Q: A phenylalanine sits at the heart of this site on a GNAT family acetyltransferase from unclassified Lachnospiraceae.

The target is: MTKREDLLSLGFYERSPYTGSDGQMRYRIAKEEDKEAGTKELVCTIWPGPYSFDHTDDTQKITFRADFSEDGMNEIITWLNQKSDDYQDNPAYGIHD

The starting minibinder, 81 residues in three helices, is: SILEKAIEAALDSFFKLVEDNEDVLTVTQLELIRNNYKRDFIYDPPASDEMKKKVIKALKKVEKKYQKRFDRIKKRIEKRQ

Computed backbone of the complex, before any changes:
């Protein structure tokens, strides 16, 4: 399960993406900003581990978008926890941190 | 060695990331980033279990080189917190 303290501050996401894990589920949280539209979003992508975002095929990635806010972080946490069990029985992933 | 030099380059990227964000990190968050960065390095790109063991050993050998730099960042964050 993912808790708010497992994730970084909005101040971090203003500058940098973050890749983390919930067991076998990998996730990446990043800012996407469209200054012409006046929108700023948190974009969370998940995929089955153990490899990085860049070394995982895009067909294995699904994405959730939320407002760039603490409410958006809470929505991301809810979504990550809804998806988490789908990823924990990956037989190819045998090494733990 | 070639593997140790690759690890040193990856550590330079890690330190740039955390130093650029030092003012918005807690110590707990610094440790989360460090642990995740090590996991990515061990598993990326896909490699045999034998190669992963070699990477783990080389990473431990190189960690001594960066430990003082990491501790200085940690102490600066502790003083702000």
């Amino acid at each position: 399960m993912t808790k708010r303290e497992d994730l970084l501050s909005l101040g971090f996401y203003e500058r940098s993406p973050y890749t983390g894990s919930d067991g076998q589920m990998r996730y990446r949280i990043a800012k996407e900003e469209d200054k012409e539209a006046g929108t700023k979003e948190l974009v969370c992508t998940i995929w089955p581990g153990p490899y990085s975002f860049d070394h995982t095929d895009d067909t294995q990635k699904i994405t959730f978008r939320a407002d760039f806010s603490e409410d958006g972080m809470n929505e991301i946490i809810t979504w990550l926890n809804q998806k988490s069990d789908d990823y924990q029985d990956n037989p190819a992933y045998g090494i733990h941190d | 060695s070639i593997l140790e030099k690759a690890i040193e380059a990856a550590l330079d990227s890690f330190f740039k990331l955390v130093e650029d964000n030092e003012d918005v990190l807690t110590v707990t968050q610094l440790e989360l980033i460090r642990n995740n960065y090590k996991r990515d390095f061990i598993y990326d790109p896909p490699a045999s279990d034998e190669m992963k063991k070699k990477v783990i050993k080389a990473l431990k050998k190189v960690e001594k080189k960066y430990q003082k730099r990491f501790d200085r960042i940690k102490k600066r964050i502790e003083k702000r917190q």

How do they meet?

A: The structures and all effects on binding are a model's predictions, untested by any assay. That phenylalanine, target F12, lies against binder N21, V24, L25 and I33. Binder D23 and D40 form salt bridges with target R15 and R26 respectively, and the loop after helix 2 reaches target Y51, S52 and H55. Each candidate is compared with its parent, the best design so far.

Q: What comes of D20->K in helix 1 with L32->M in helix 2?

A: The pair is predicted to strengthen binding, and this candidate becomes the parent. K20 keeps the hydrogen bond from its own backbone to target R15, and now also lies along that arginine and bonds to its backbone. M32 rests on target D6, as leucine does. The new contacts suggest K20 matters, but neither mutation is tested alone.

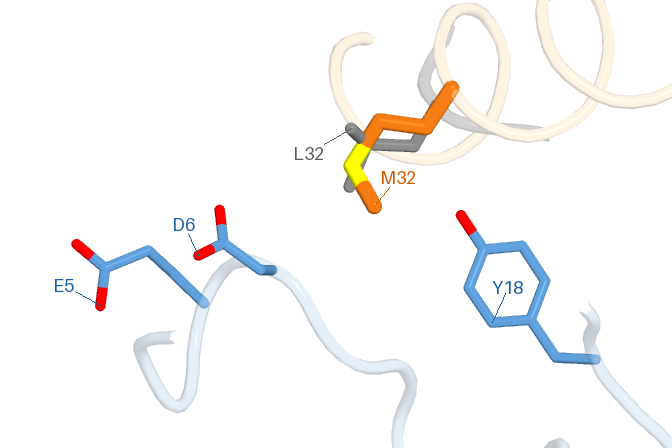
L32->M beside target E5, D6 and Y18, with the old side chain gray, the new one orange and target residues blue. These views use one predicted model apiece and draw its polar contacts as dashes; the text follows the consensus of the predictions, so the two can differ.

Q: And D23->Q, L25->E and D49->N together?

A: That candidate is far less likely to bind, by the model, and cannot be placed reliably. In the parent, loop residues D23 and L25 meet target R15 and F12, while D49 in helix 3 touches target D97. Losing a salt bridge and putting charge beside an aromatic ring could both be costly.

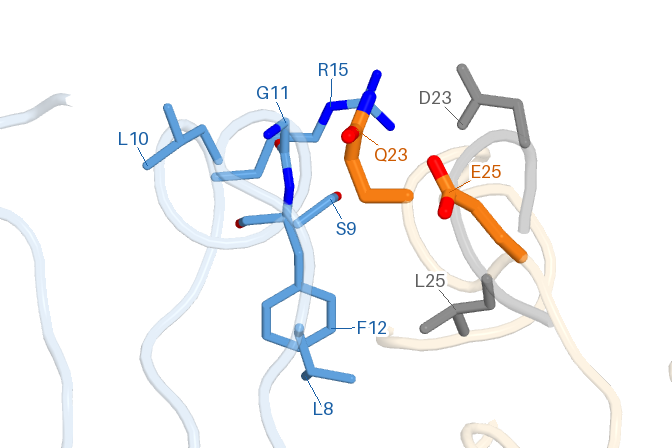
D23->Q and L25->E, overlaid on the parent's pose, near target L8, F12 and R15.

Q: How about N21->W in helix 1 with N36->S in helix 2?

A: They are expected to hurt badly, and no dependable complex emerges. The parent's N21 sits against target F12 and hydrogen-bonds to S16, while binder N36 bonds to target Y18 and the T19 backbone. Tryptophan may be too bulky, or serine too short.

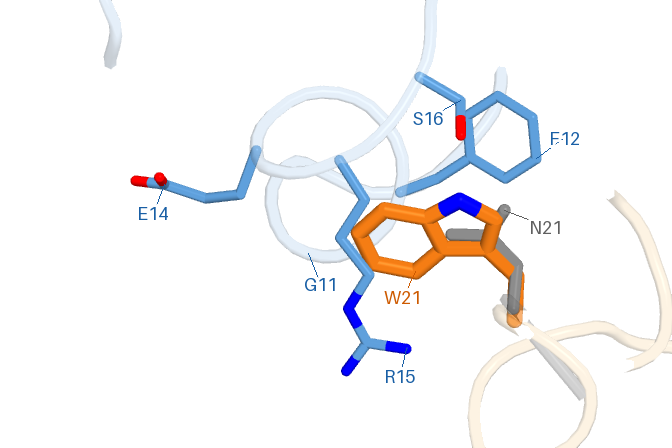
N21->W, superimposed on the parent's pose, near target F12, R15 and S16.

Q: What does N21->E do alongside D40->W?

A: Together they are predicted to weaken binding sharply, leaving the binder's placement uncertain. Glutamate puts a charge where a neutral amide meets target F12 and S16, and tryptophan removes helix 2's salt bridge to target R26. Either could be responsible.

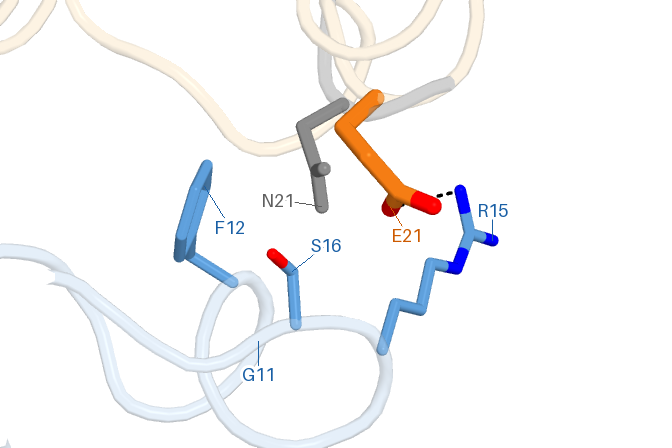
N21->E with target G11, F12, R15 and S16.

Q: Suppose the mutations are D23->Y, V24->I and R39->Y?

A: By the model, this candidate is much less likely to bind, with no trustworthy arrangement to inspect. It gives up the charge facing target R15 and enlarges the side chain on target G11 and F12. It also replaces R39 in helix 2, which hydrogen-bonds to target S21 and Y93. Their effects cannot be separated.

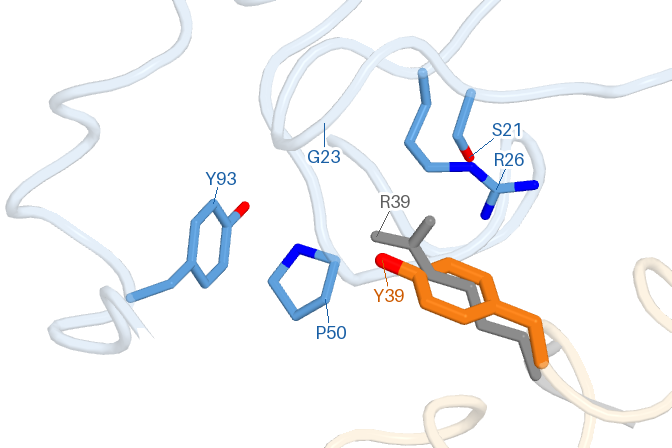
R39->Y among target S21, R26, P50 and Y93.

Q: What about N21->E, D23->S and Y43->F?

A: The set is expected to hurt greatly, and its position on the target is unresolved. Binder Y43, in helix 2 against target P50 and Y51, loses only a hydroxyl. The other mutations alter the partners of target S16 and R15, making them likelier causes on chemical grounds.

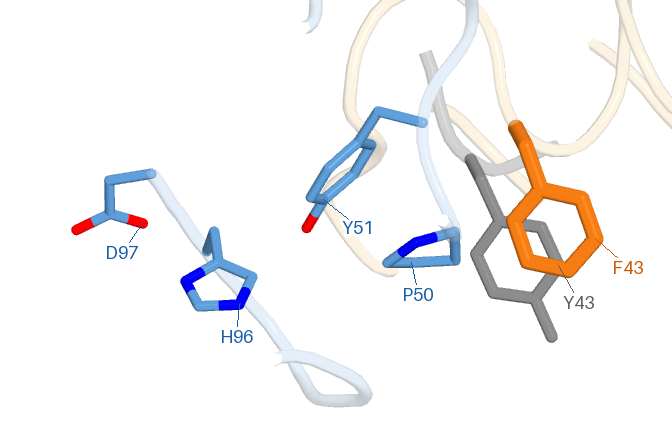
Y43->F near target P50, Y51, H96 and D97.

Q: And R39->I alone?

A: Predicted binding is about unchanged, so the parent stays. Isoleucine loses the hydrogen bonds to target S21 and Y93 and only grazes R26 and P50. Those bonds may be worth little, or their loss may be offset by removing a positive charge beside target R26.

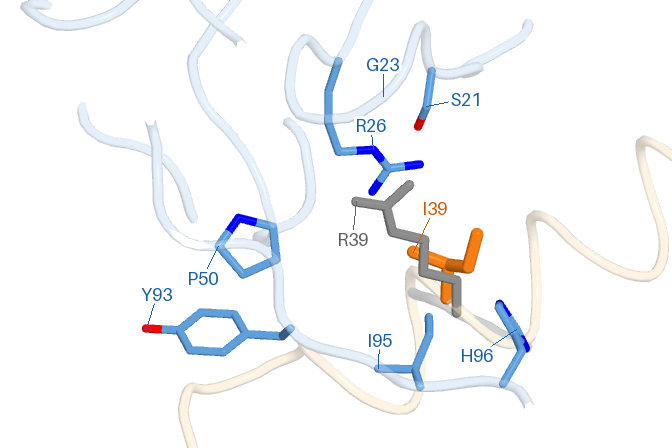
R39->I with target S21, R26, P50 and Y93.

Q: How does L17->V in helix 1 fare?

A: It is expected to help, and it is carried forward. Both side chains touch target F12, so the contacts do not explain the gain. The smaller valine may simply fit better among the binder residues around that ring.

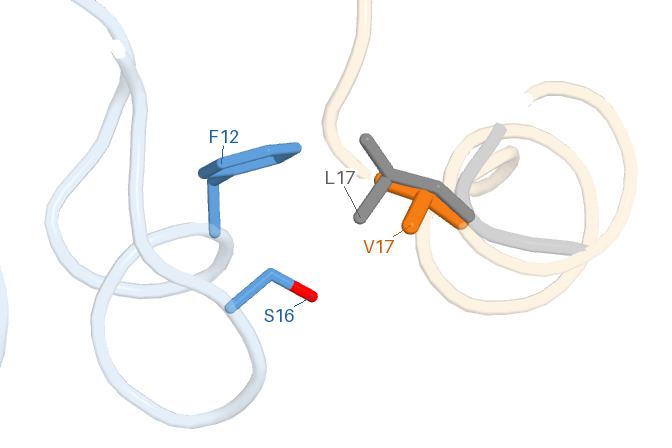
L17->V beside target F12 and S16.

Q: What follows from D23->E, R39->A and D44->E?

A: They are predicted to weaken binding severely. E23 keeps its charge yet loses the salt bridge to target R15, and A39 makes no lasting contact. In the loop after helix 2, E44 holds target H55 but releases S52; binder P46 leaves target Y51 as binder P45 meets H55. The acids' length may matter as well as their charge.

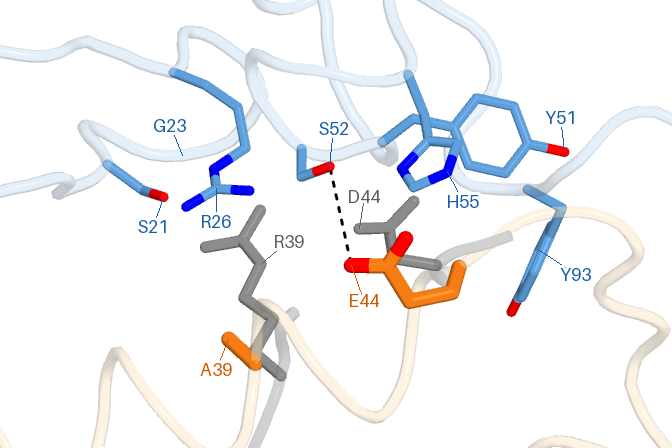
D44->E and R39->A near target S21, R26, S52 and H55.

Q: What about V24->A, in the loop after helix 1?

A: That mutation alone makes the candidate far less likely to bind, by the model. Valine nestles against target G11 and F12, whereas alanine just brushes S9 and F12. Valine's branches probably fill the space beside the glycine, which has no side chain.

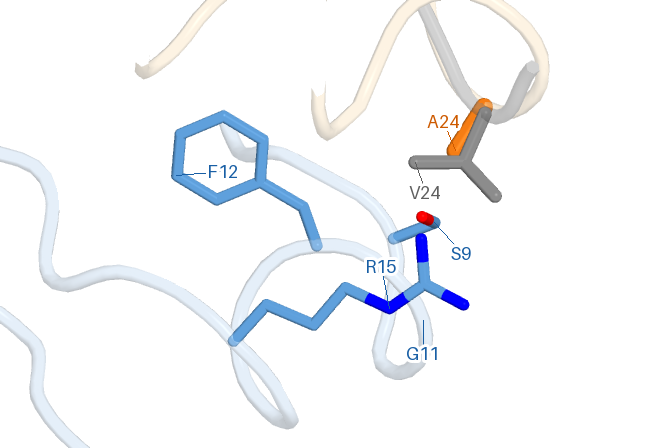
V24->A with target S9, G11, F12 and R15.

Q: And N21->I with L25->M?

A: These are expected to hurt heavily, and no convincing bound position is found. Isoleucine cannot reproduce asparagine's hydrogen bond to target S16, and methionine offers target F12 a more flexible partner than leucine. Being hydrophobic is apparently not enough here.

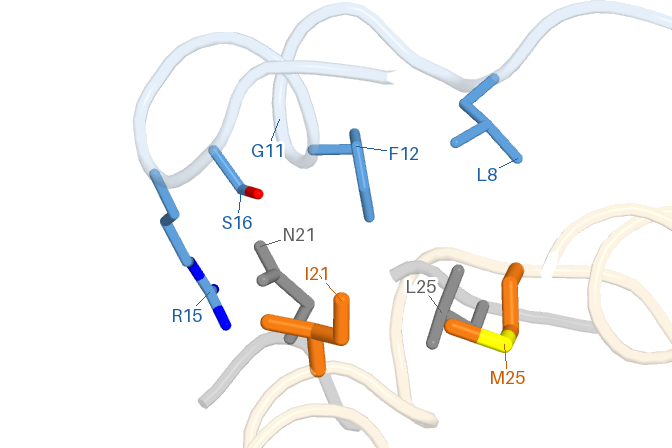
N21->I and L25->M near target L8, F12 and S16.

Q: How does R39->H compare?

A: The candidate is about as likely to bind as the parent, by the model, and is not kept. Histidine trades the hydrogen bond to target S21 for one to R26, and touches P50. Binder N36 shifts a hydrogen bond from target Y18 to R26. As with isoleucine, position 39 looks tolerant.

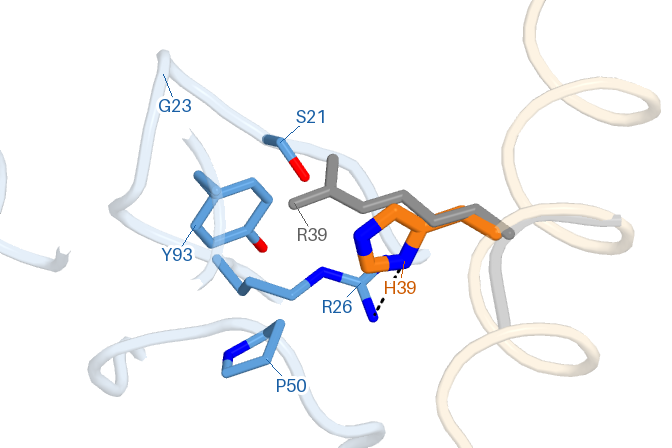
R39->H among target S21, R26, P50 and Y93.

Q: What happens with V17->F and M32->Y?

A: They are predicted to weaken binding greatly. F17 touches target S16 as well as F12. Y32 stays on target D6, reaches Y18, and hydrogen-bonds to Y27 and the S21 backbone. Further contacts appear along helix 2, but binder K20 and N21 stop resting on target R15, and K20 loses its bond to that backbone. The larger rings may push helix 1 out of place.

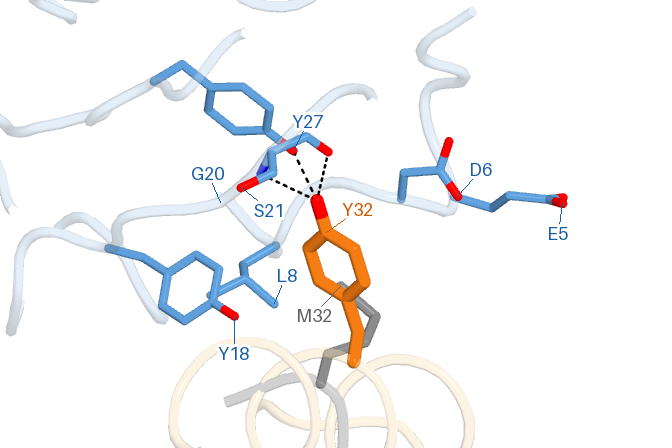
M32->Y near target D6, Y18, S21 and Y27.

Q: And K20->Q, N21->E and L25->W?

A: This candidate is much less likely to bind, by the model, and its geometry is too uncertain to read. In the parent, these positions hold target R15, S16 and F12. Added negative charge or crowding by tryptophan could disrupt that patch.

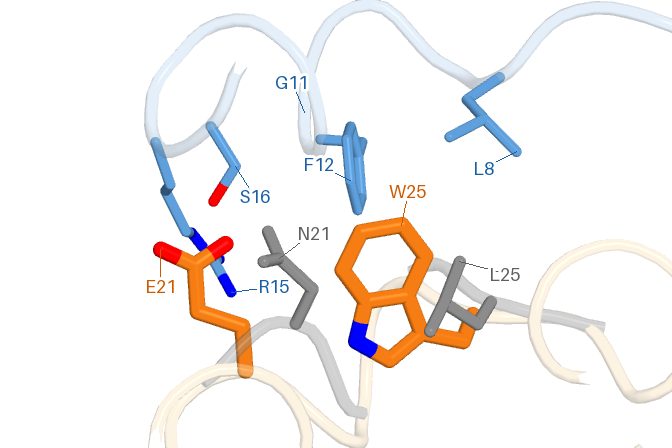
N21->E and L25->W, laid over the parent's pose, near target L8, F12, R15 and S16.

Q: What about K20->Y with P46->M?

A: The pair is expected to hurt, though less drastically. Y20 still lies on target R15 but lacks lysine's bond to its backbone. M46 loses proline's contact with target Y51, and binder D44 leaves target S52, although binder P45 now meets target Y51 and H55. Proline's rigidity may help shape this loop.

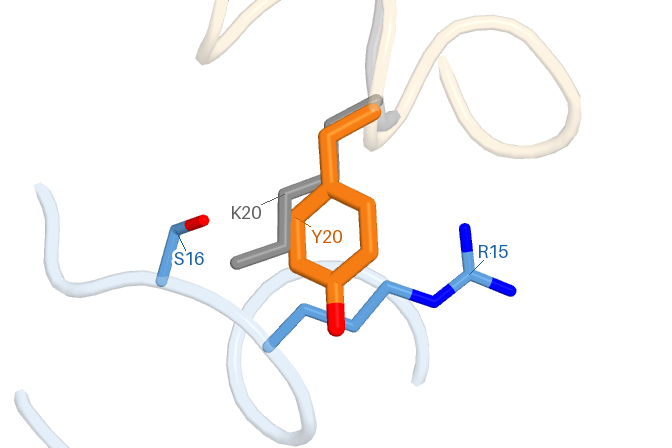
K20->Y beside target R15 and S16.

Q: How do N21->Q and N36->F fare?

A: They are predicted to weaken binding by a wide margin. The longer Q21 bonds to the target's F12 backbone instead of S16, and binder K20 loses part of its hold on target R15. F36 covers target T19, G20 and S21 without asparagine's hydrogen bonds. Both may disturb well-matched polar contacts.

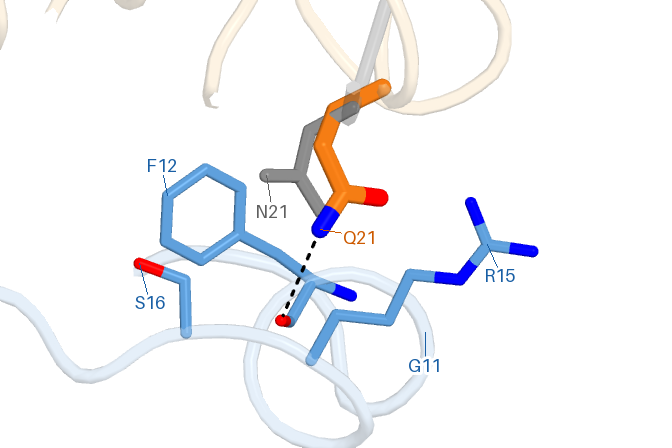
N21->Q with target G11, F12, R15 and S16.

Q: And N36->E, A47->S and R80->N?

A: This candidate is more likely to bind, by the model, and becomes the parent. E36 exchanges hydrogen bonds to target Y18 and T19 for a salt bridge with R26, while lying along Y18, T19 and G20. Binder positions 47, in a loop, and 80, in helix 3, have no persistent target contact before or after. The salt bridge is the likeliest explanation, though no candidate isolates it.

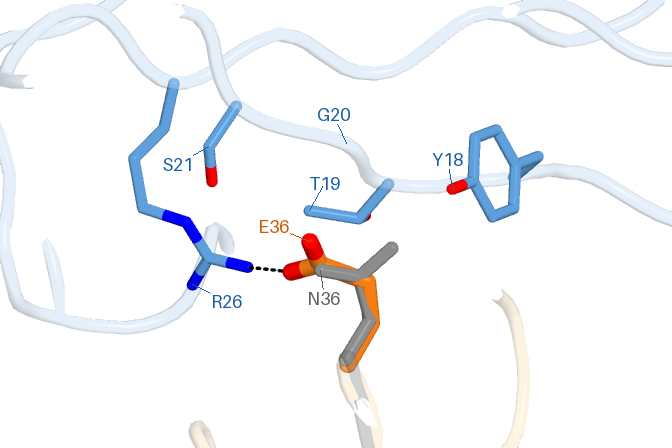
N36->E among target Y18, T19, G20, S21 and R26.

Q: Which design comes out best overall?

A: The one carrying L17->V, D20->K, L32->M, N36->E, A47->S and R80->N. By the model, it is far more likely to bind than the start, and its interface is predicted with confidence.

Its sequence is: SILEKAIEAALDSFFKVVEKNEDVLTVTQLEMIRNEYKRDFIYDPPSSDEMKKKVIKALKKVEKKYQKRFDRIKKRIEKNQ

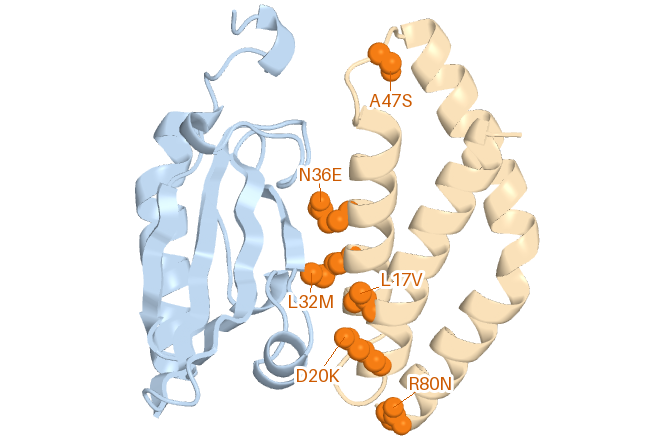
The whole final complex, target pale blue and binder pale orange, with side chains that differ from the start as orange spheres.

Q: So what does this target want from a binder?

A: The predictions favor modest hydrophobic side chains around target F12, supplied by binder V17, V24, L25 and I33. Single mutations support valine over leucine at 17 and over alanine at 24. Beside them, the favored design has binder N21 bonding to target S16, with binder K20 and D23 holding target R15. Every candidate replacing N21 or D23 is predicted to bind far worse, though each carries other mutations too.

Further along, the predictions favor acids at binder 36 and 40 facing target R26, and retaining binder Y43, D44 and P46 against the target loop from P50 to H55. Binder position 39 accepts arginine, isoleucine or histidine about equally. The combined mutations suggest avoiding large rings or new negative charges against target F12, and distrusting even conservative lengthening of binder N21, D23 or D44.